The target is an FHA domain-containing protein from a Deltaproteobacteria bacterium.

Target sequence: MRFRLRNFTDKNLYPLTGLLKQIGRGMDCDIVIADPAVSRLHARLEKSGEGWVIVDLESRNGTKVNGESVREKILNPGDVIQIGGTSLKFEIDDQAEDPGESTRAGQNQAETPGVFSRLFPRKNKK

Starting minibinder sequence: SLGLMPIEAPLAIAEGFQLIKKLVREGDYDPDKFDDYFSGMLRIVREHPQFRDDFIRILKKLLERLKRKGASKELLNLVKEYIRKAEAVQ

Computed backbone of the complex, before any changes:
């Protein structure tokens, strides 16, 4: 069973693959939220058994799950995470249930041509 | 001008770094590919200088990671060059 986050504001999807995802405003996070009320390193998702745990990284404004402030919480499908002014839904990743989807899920957000890739298509530099 | 709004700029730079992370993960240390991505990101930073210091910090972290992975002197010098170019951004 694979999971993802869904951003309510911009509809972006973040498949949760591997063991650890950093969330924050920092451009080197795995999940980057352009929200001034989000700390540069705000929270971390850690895989734990079959599920995921969210851990607040001593963020300035804290992390809430379903309206309650948490330092650490085991996530259930349907949980709503709030960081700053941004809400993210933790949900089952329907695309991950297809055979062969595992190789694509970890790249879903980064593989679709984003702003950077549209501005700077790959050059042939030989 | 790239026409990026200030809220778009950090997301575009982050995408550039995700492409770099993919090269590192795949062991694809072709300096030309790194140069393409760094040059695009630096162009964004020049138009949005408020992101300069974070860009430099991330490049310095990348440099140390590449040193530990035994990357070629060519690639290490390329990263150092972009750090210096970014330090000159006003």
């Amino acid at each position: 069973m694979r999971f993802r986050l869904r951003n309510f504001t911009d509809k972006n999807l973040y498949p949760l693959t591997g063991l650890l995802k950093q969330i924050g405003r920092g451009m080197d996070c795995d999940i980057v939220i352009a929200d001034p009320a989000v700390s540069r390193l705000h929270a971390r998702l850690e895989k734990s058994g079959e599920g995921w745990v969210i851990v607040d990284l001593e963020s300035r404004n804290g992390t809430k799950v379903n309206g309650e402030s948490v330092r650490e919480k085991i996530l259930n499908p349907g949980d709503v995470i709030q960081i700053g002014g941004t809400s993210l839904k933790f949900e089952i990743d329907d695309q991950a249930e297809d055979p062969g989807e595992s190789t694509r899920a970890g790249q879903n957000q980064a593989e679709t041509p984003g702003v950077f890739s549209r501005l700077f298509p790959r050059k042939n530099k030989k | 001008s790239l026409g990026l709004m200030p809220i778009e700029a950090p997301l575009a730079i982050a995408e550039g770094f995700q492409l770099i992370k993919k090269l590192v993960r795949e062991g694809d240390y072709d300096p030309d590919k790194f140069d393409d991505y760094f040059s695009g990101m630096l162009r964004i930073v020049r138009e949005h200088p408020q992101f300069r210091d974070d860009f430099i910090r991330i490049l310095k972290k990348l440099l140390e990671r590449l040193k530990r992975k035994g990357a070629s002197k060519e690639l290490l010098n390329l990263v150092k060059e972009y750090i210096r170019k970014a330090e000159a951004v006003q």

All structures and binding effects described here are computed, not measured.

Problem. The first candidate is p.Pro10Ser/p.Ile13Leu/p.Gln18Leu. In the binder's first helix, Pro10 and Ile13 rest against target Met27, while Gln18 grazes target Cys29 and Asp30. Is the modelled complex more or less stable with these substitutions?

Solution. Less stable, so the starting design remains the parent sequence. Leu13 still meets Met27, but Ser10 only brushes target Arg25 and Leu18 finds no lasting partner. Losing nonpolar surface at position 10 and a polar group at 18 may both hurt.

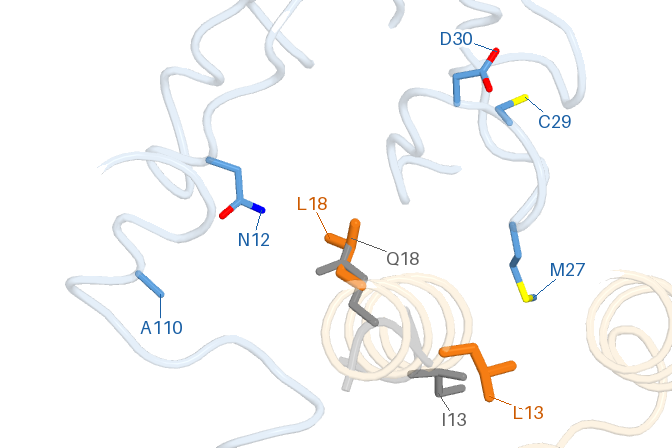
Substitutions p.Gln18Leu/p.Ile13Leu near target Met27, Cys29 and Asp30, with old side chains gray, new ones orange and target residues blue. Throughout, dashed lines are the polar contacts of just the one model drawn; the text follows the consensus of the predictions, so the two can differ.

Problem. Binder Arg43, in the second helix, lies against target Phe120; Phe51 and Phe55, in the third, skim target Met27. Does p.Arg43Met/p.Phe51Met/p.Phe55Leu show enhanced predicted affinity over the parent sequence?

Solution. No, greatly diminished, and it is dropped. No reliable binding arrangement emerges. The phenylalanines may support the binder's fold, though no substitution is isolated.

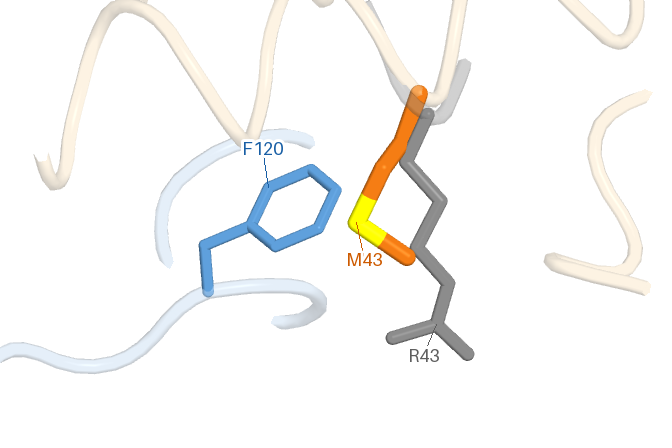
Substitution p.Arg43Met beside target Phe120.

Problem. Binder Pro10 contacts target Met27. In the third helix, Asp54 grazes target Met27 and Arg40, while Arg57 forms a salt bridge with target Asp28 but sits near the like-charged Arg40. Is tighter or looser binding expected after p.Pro10Tyr/p.Asp54Glu/p.Arg57Tyr?

Solution. Tighter, and this becomes the parent sequence. Tyr10 keeps the Met27 contact and hydrogen-bonds to the backbone of target Arg25. Glu54 bonds to the Met27 backbone and pairs with Arg40, while Tyr57 has no steady partner. The added bonds and relief of charge repulsion plausibly outweigh the lost salt bridge.

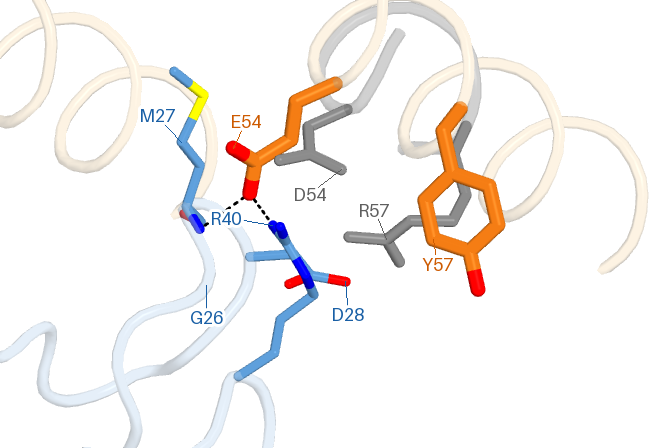
Substitutions p.Asp54Glu/p.Arg57Tyr near target Met27, Asp28 and Arg40.

Problem. Binder Ala12 nestles against target Val115 and Phe116. In the second helix, Asp36 has no regular partner and Tyr37 touches target Phe116 and Arg122. What does p.Ala12Ser/p.Asp36Tyr/p.Tyr37His do to predicted affinity?

Solution. It lowers it, so the parent sequence stays. Tyr36 reaches target Phe120, Pro121 and Arg122, and His37 hydrogen-bonds to Arg122. However, Ser12 loses Val115 and His37 loses Phe116, suggesting that this nonpolar patch matters more than the new contacts.

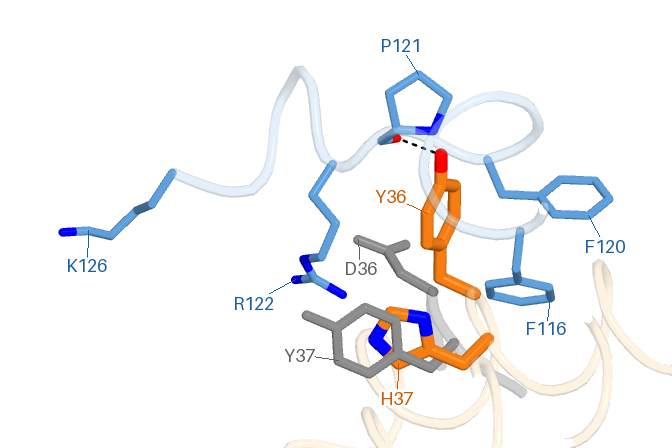
Substitutions p.Asp36Tyr/p.Tyr37His near target Phe116, Phe120, Pro121 and Arg122.

Problem. Binder Lys22 makes no consistent target contact, Met41 leans on target Phe116, and Ile58 on target Met27 and Asp28. Is computed binding enhanced by p.Lys22Arg/p.Met41Ser/p.Ile58Val?

Solution. Yes, enhanced, and all three are carried forward. Arg22 remains unengaged, Ser41 hardly reaches Phe116, and the smaller Val58 retains only Asp28. The contacts do not explain the gain.

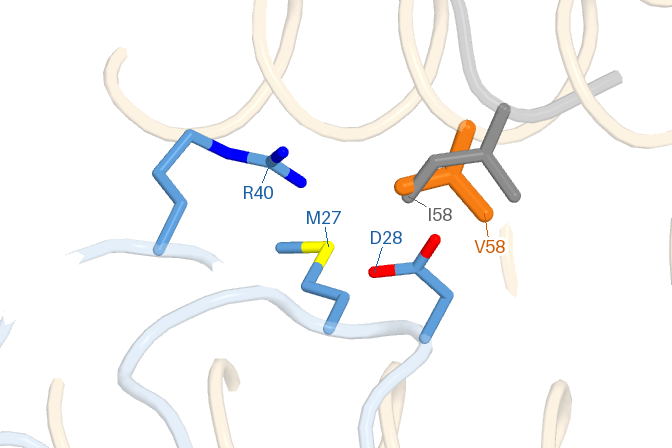
Substitution p.Ile58Val near target Met27, Asp28 and Arg40.

Problem. Binder Leu11 sits against Val32 on a target strand, and binder Asp32 just reaches target Arg122. Would p.Leu11Phe/p.Asp32Glu make the modelled complex more or less stable?

Solution. Less stable, and neither is kept. Phe11 touches both Val32 and target Ala34, but Glu32 has no stable contact and binder Gln18 stops resting on target Asp30. The bulkier ring may disturb the seating of the first helix.

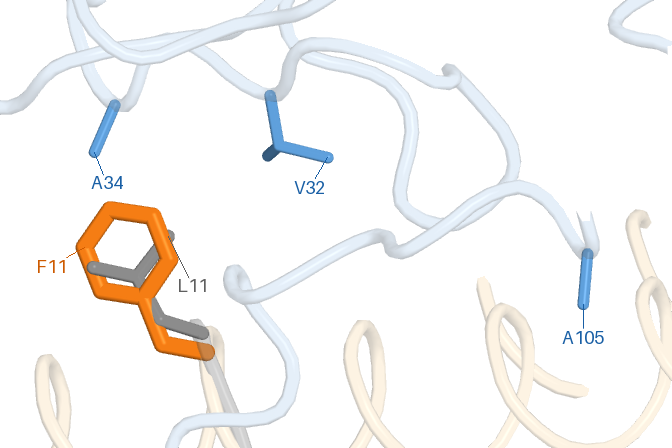
Substitution p.Leu11Phe beside target Val32 and Ala34.

Problem. In the binder's first helix, Gly16 grazes target Phe116 and Leu19 presses against it. Does p.Gly16Pro/p.Leu19Lys have higher predicted affinity than the parent sequence?

Solution. Yes, higher, making it the new parent sequence. Pro16 now lies against Phe116, while Lys19 only brushes target Ser117. Elsewhere, binder Tyr10 gains target Ala34, and contacts with target Arg122 fade. Proline often strains a helix, but here its ring may supply nonpolar surface that glycine lacks.

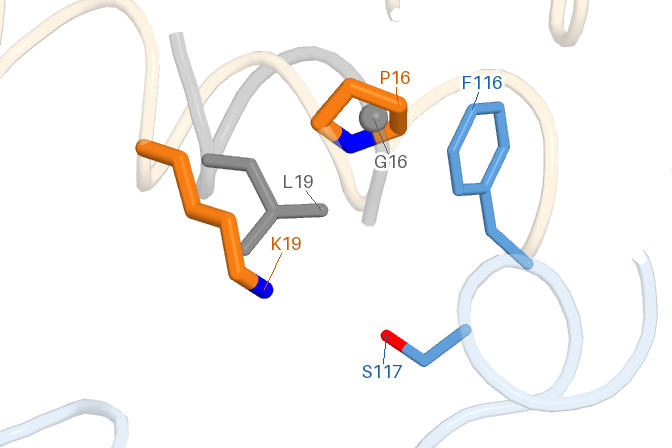
Substitutions p.Leu19Lys/p.Gly16Pro near target Phe116 and Ser117.

Problem. Binder Arg43 contacts target Phe120. Binder Glu54 bonds to the target's Met27 backbone and pairs with its Arg40, but lies near its similarly charged Asp28. Is predicted binding tighter or looser after p.Arg43Ser/p.Glu54Asp?

Solution. Neither, really, so the parent sequence stands. Ser43 lets go of Phe120. Asp54 gives up the backbone bond but forms salt bridges with target Arg25 and Arg40. A loss at one position may offset a gain at the other.

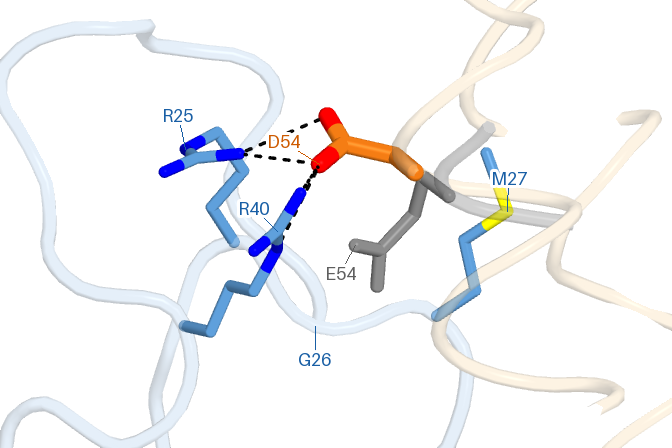
Substitution p.Glu54Asp near target Arg25, Met27 and Arg40.

Problem. Binder Tyr10 bonds to the target's Arg25 backbone and covers its Met27, Val32 and Ala34. Binder Ile44 touches target Phe120, and Phe51 skims Met27. How does p.Tyr10Leu/p.Ile44Val/p.Phe51Leu affect computed affinity?

Solution. It lowers it sharply, and the candidate is discarded. The binder has no dependable placement. Leucine lacks tyrosine's hydroxyl and broad ring, and shrinking residues 44 and 51 could loosen the helical bundle; any of these may contribute.

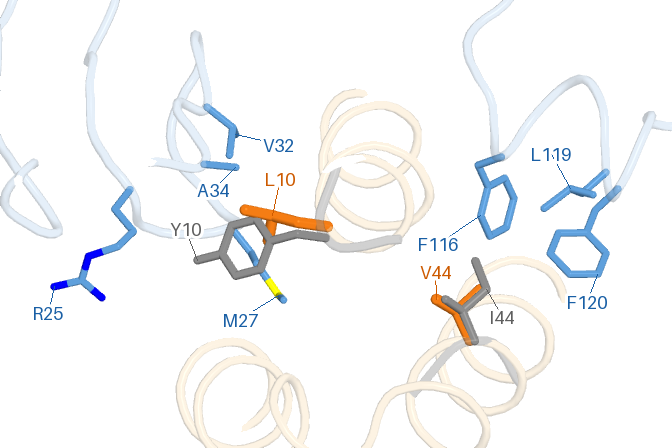
Substitutions p.Tyr10Leu/p.Ile44Val overlaid on the parent's pose, near target Arg25, Met27, Val32 and Phe120.

Problem. Binder Leu11 contacts target Val32 and Ala34. Binder Glu15 hydrogen-bonds to the backbone of target Val115, Phe116 and Ser117, and to the Ser117 side chain. Does p.Leu11Tyr/p.Glu15Phe enhance predicted binding?

Solution. No, it diminishes it, and the parent sequence is retained. Tyr11 adds a bond to the Ala34 backbone, but the binder shifts: Phe15 and Pro16 meet target Phe120, while Pro16 and Tyr37 leave Phe116. Glutamate probably caps the exposed backbone amides at the start of this target helix, which phenylalanine cannot do.

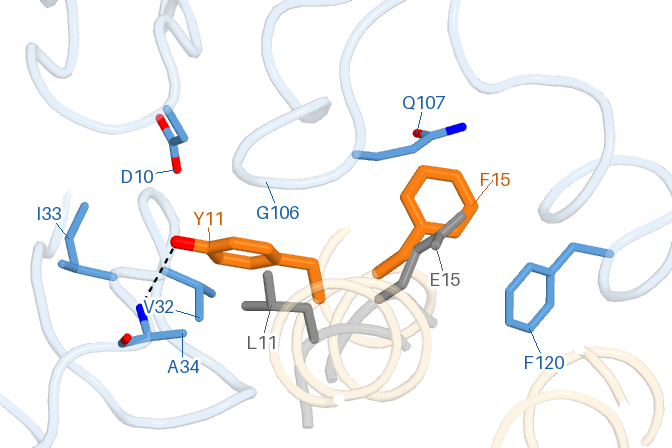
Substitutions p.Leu11Tyr/p.Glu15Phe near target Val32, Ala34 and Phe120.

Problem. Binder Ala14 fits against target Met27 and Val32, Tyr57 now rests on target Arg40, and Val58 touches target Met27 and Asp28. With p.Ala14Arg/p.Tyr57Glu/p.Val58Tyr, is the complex predicted to be more or less stable?

Solution. Far less stable, so nothing is carried forward. No trustworthy binding mode is found. Large side chains at 14 and 58 may crowd the Met27 loop, and Glu57 could be repelled by Asp28.

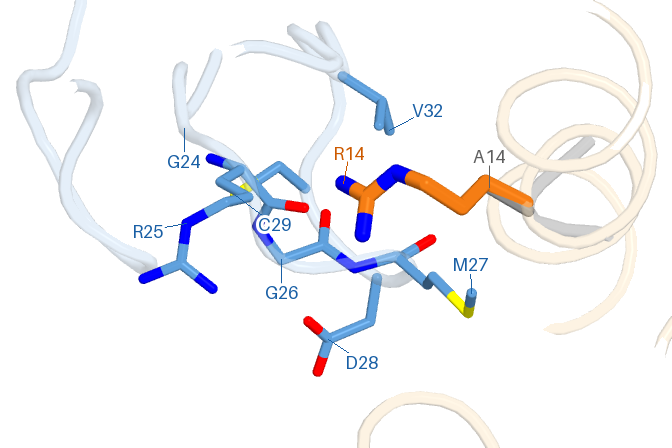
Substitution p.Ala14Arg placed on the parent's pose, near target Met27 and Val32.

Problem. Binder Pro16 lies on target Phe116, while binder Glu54 engages target Met27 and Arg40. Does p.Pro16Asn/p.Glu54Phe show enhanced modelled affinity over the parent sequence?

Solution. No, it is much diminished, and the candidate is set aside. Its position on the target is uncertain. A polar residue facing Phe116 and an uncharged ring facing Arg40 probably both mismatch their surroundings.

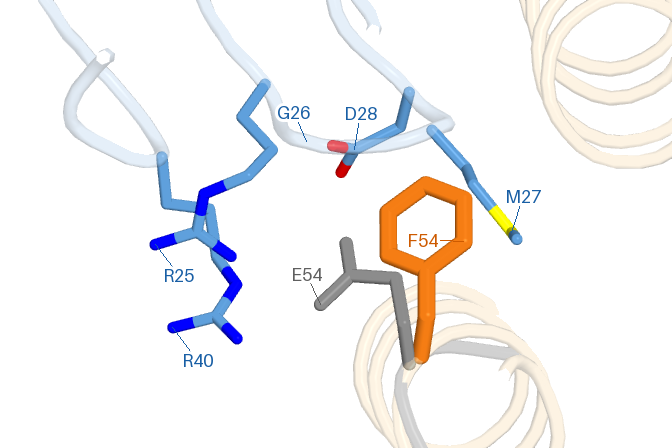
Substitution p.Glu54Phe superimposed on the parent's pose, near target Arg25, Met27 and Arg40.

Problem. Binder Gln18 hydrogen-bonds to the backbone of target Cys29 and Asp30. Binder Pro16 and Arg43 contact target Phe116 and Phe120, respectively. Is tighter or looser binding computed for p.Pro16Gly/p.Gln18Lys/p.Arg43Ser?

Solution. Much looser, leaving the parent sequence unchanged. Lys18 keeps the Asp30 bond and pairs with target Glu111, but Gly16 only skims the phenylalanines, Ser43 disengages, and binder Ala12 loses target Val115 and Phe116. Since p.Arg43Ser appeared earlier in a neutral candidate, suspicion falls more on positions 16 and 18.

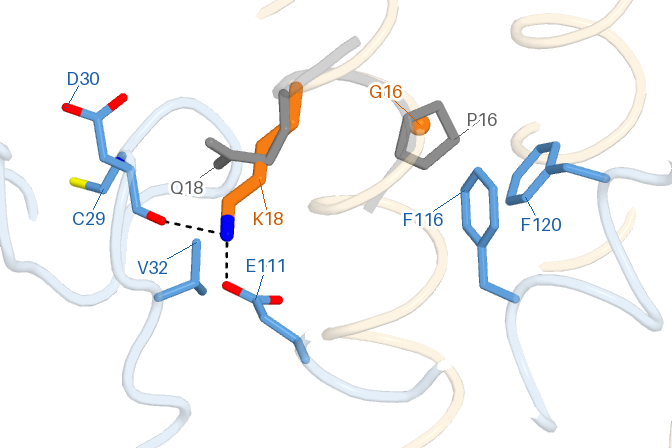
Substitutions p.Gln18Lys/p.Pro16Gly near target Asp30, Glu111, Phe116 and Phe120.

Problem. Binder Ala12 touches target Val115 and Phe116, and binder Asp36 grazes Phe116. What does p.Ala12Ser/p.Asp36Trp do to the expected affinity?

Solution. It lowers it, and neither is adopted. Ser12 keeps both neighbours and Trp36 reaches target Phe120 and Pro121, but binder Leu2 and Leu4 lose their hold on the target helix, and Glu15 loses its bond to the target's Ser117 backbone. Both candidates combining Ser12 with an aromatic residue 36 fare worse, so the two effects cannot be separated.

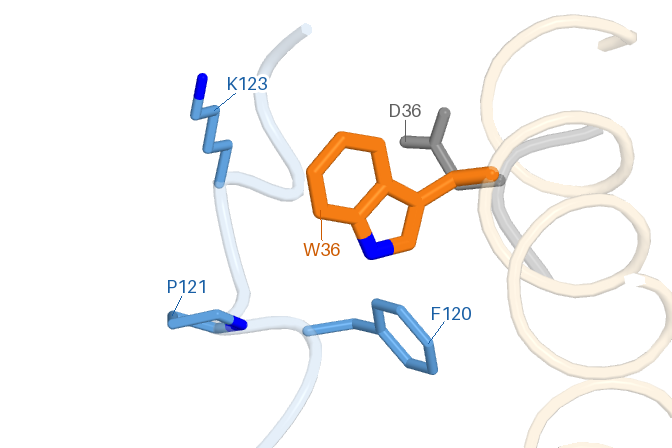
Substitution p.Asp36Trp near target Phe120 and Pro121.

Problem. Binder Ile7, in the first helix, brushes target Ala34. Binder Glu54 still engages target Met27 and Arg40, close to target Asp28. Is predicted binding enhanced by p.Ile7Thr/p.Glu54Asp?

Solution. Yes, enhanced, and this becomes the parent sequence. Thr7 remains marginal, while Asp54 pairs with target Arg25 and Arg40 and avoids Asp28. Binder Phe17 and Lys61 settle against Asp28, and Phe55 against Met27. The shorter acid may suit this site, its benefit perhaps masked earlier by p.Arg43Ser, though Thr7 could also contribute.

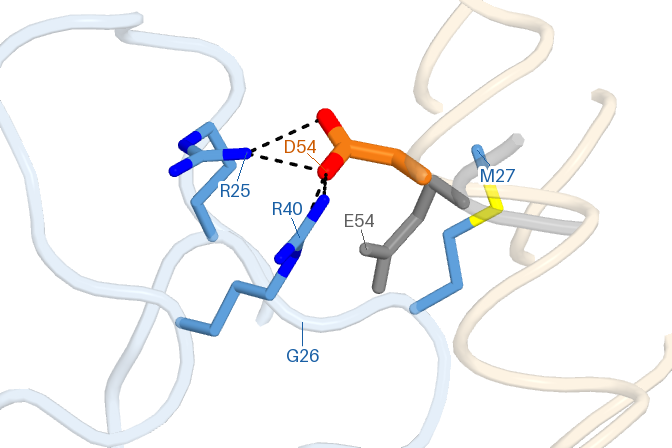
Substitution p.Glu54Asp beside target Arg25, Met27 and Arg40.

Problem. Binder Phe51 skims target Met27, and binder Asp54 bridges target Arg25 and Arg40. Would p.Phe51Met/p.Asp54Ser leave the modelled complex more or less stable?

Solution. Far less stable, so the parent sequence is kept. No convincing complex is predicted. Serine cannot form the salt bridges, and every candidate replacing Phe51 fares very poorly, hinting at a structural role, although it is never changed alone.

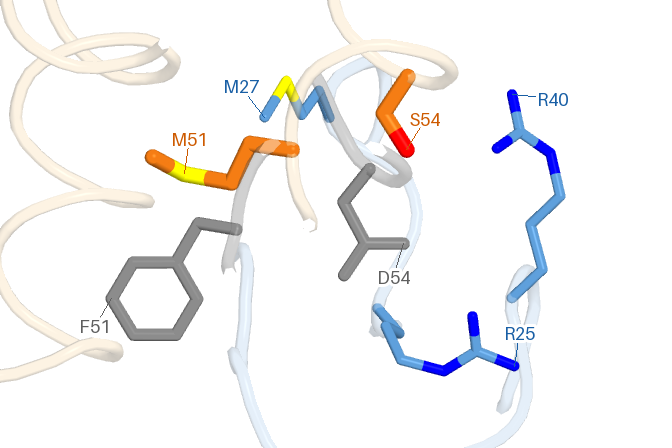
Substitutions p.Asp54Ser/p.Phe51Met near target Arg25, Met27 and Arg40.

The best design carries p.Ile7Thr/p.Pro10Tyr/p.Gly16Pro/p.Leu19Lys/p.Lys22Arg/p.Met41Ser/p.Arg57Tyr/p.Ile58Val, with position 54 back at aspartate. It is predicted to bind far better than the starting design, through a confidently modelled interface.

Final sequence: SLGLMPTEAYLAIAEPFQKIKRLVREGDYDPDKFDDYFSGSLRIVREHPQFRDDFIYVLKKLLERLKRKGASKELLNLVKEYIRKAEAVQ

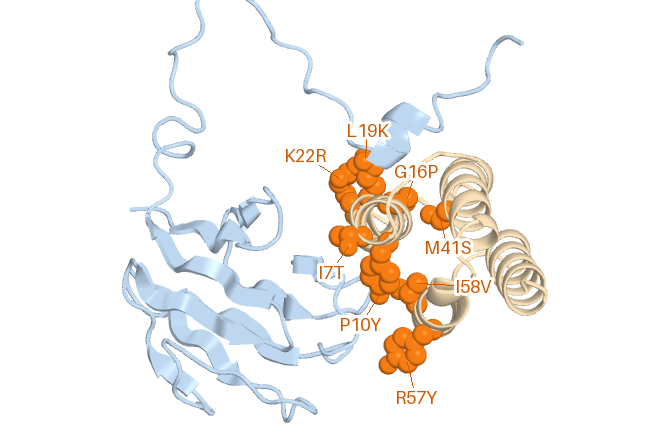
The whole final complex, with the target pale blue, the binder pale orange and side chains that differ from the start as orange spheres.

The predictions favor a binder that holds two regions of this target. Around target Met27, Val32 and Ala34, they favor tyrosine at binder position 10, leucine at 11, a small alanine at 14 and a compact nonpolar residue at 58. The neighbouring charges are matched by an acid at binder position 54 for target Arg25 and Arg40, and by binder Lys21 and Lys61 for target Asp30 and Asp28, with binder Gln18 bonding to the loop's backbone.

At the target helix bearing Val115, Phe116 and Phe120, they favor binder Glu15 for backbone hydrogen bonds, surrounded by contacts from Ala12, Pro16, Tyr37, Arg43 and Ile44.

Because substitutions come in groups, the cautions are inferences: avoid removing the acids at binder positions 15 and 54, replacing Pro16 or Phe51, putting serine at 12, or adding bulk at 11, 14, 36 and 58.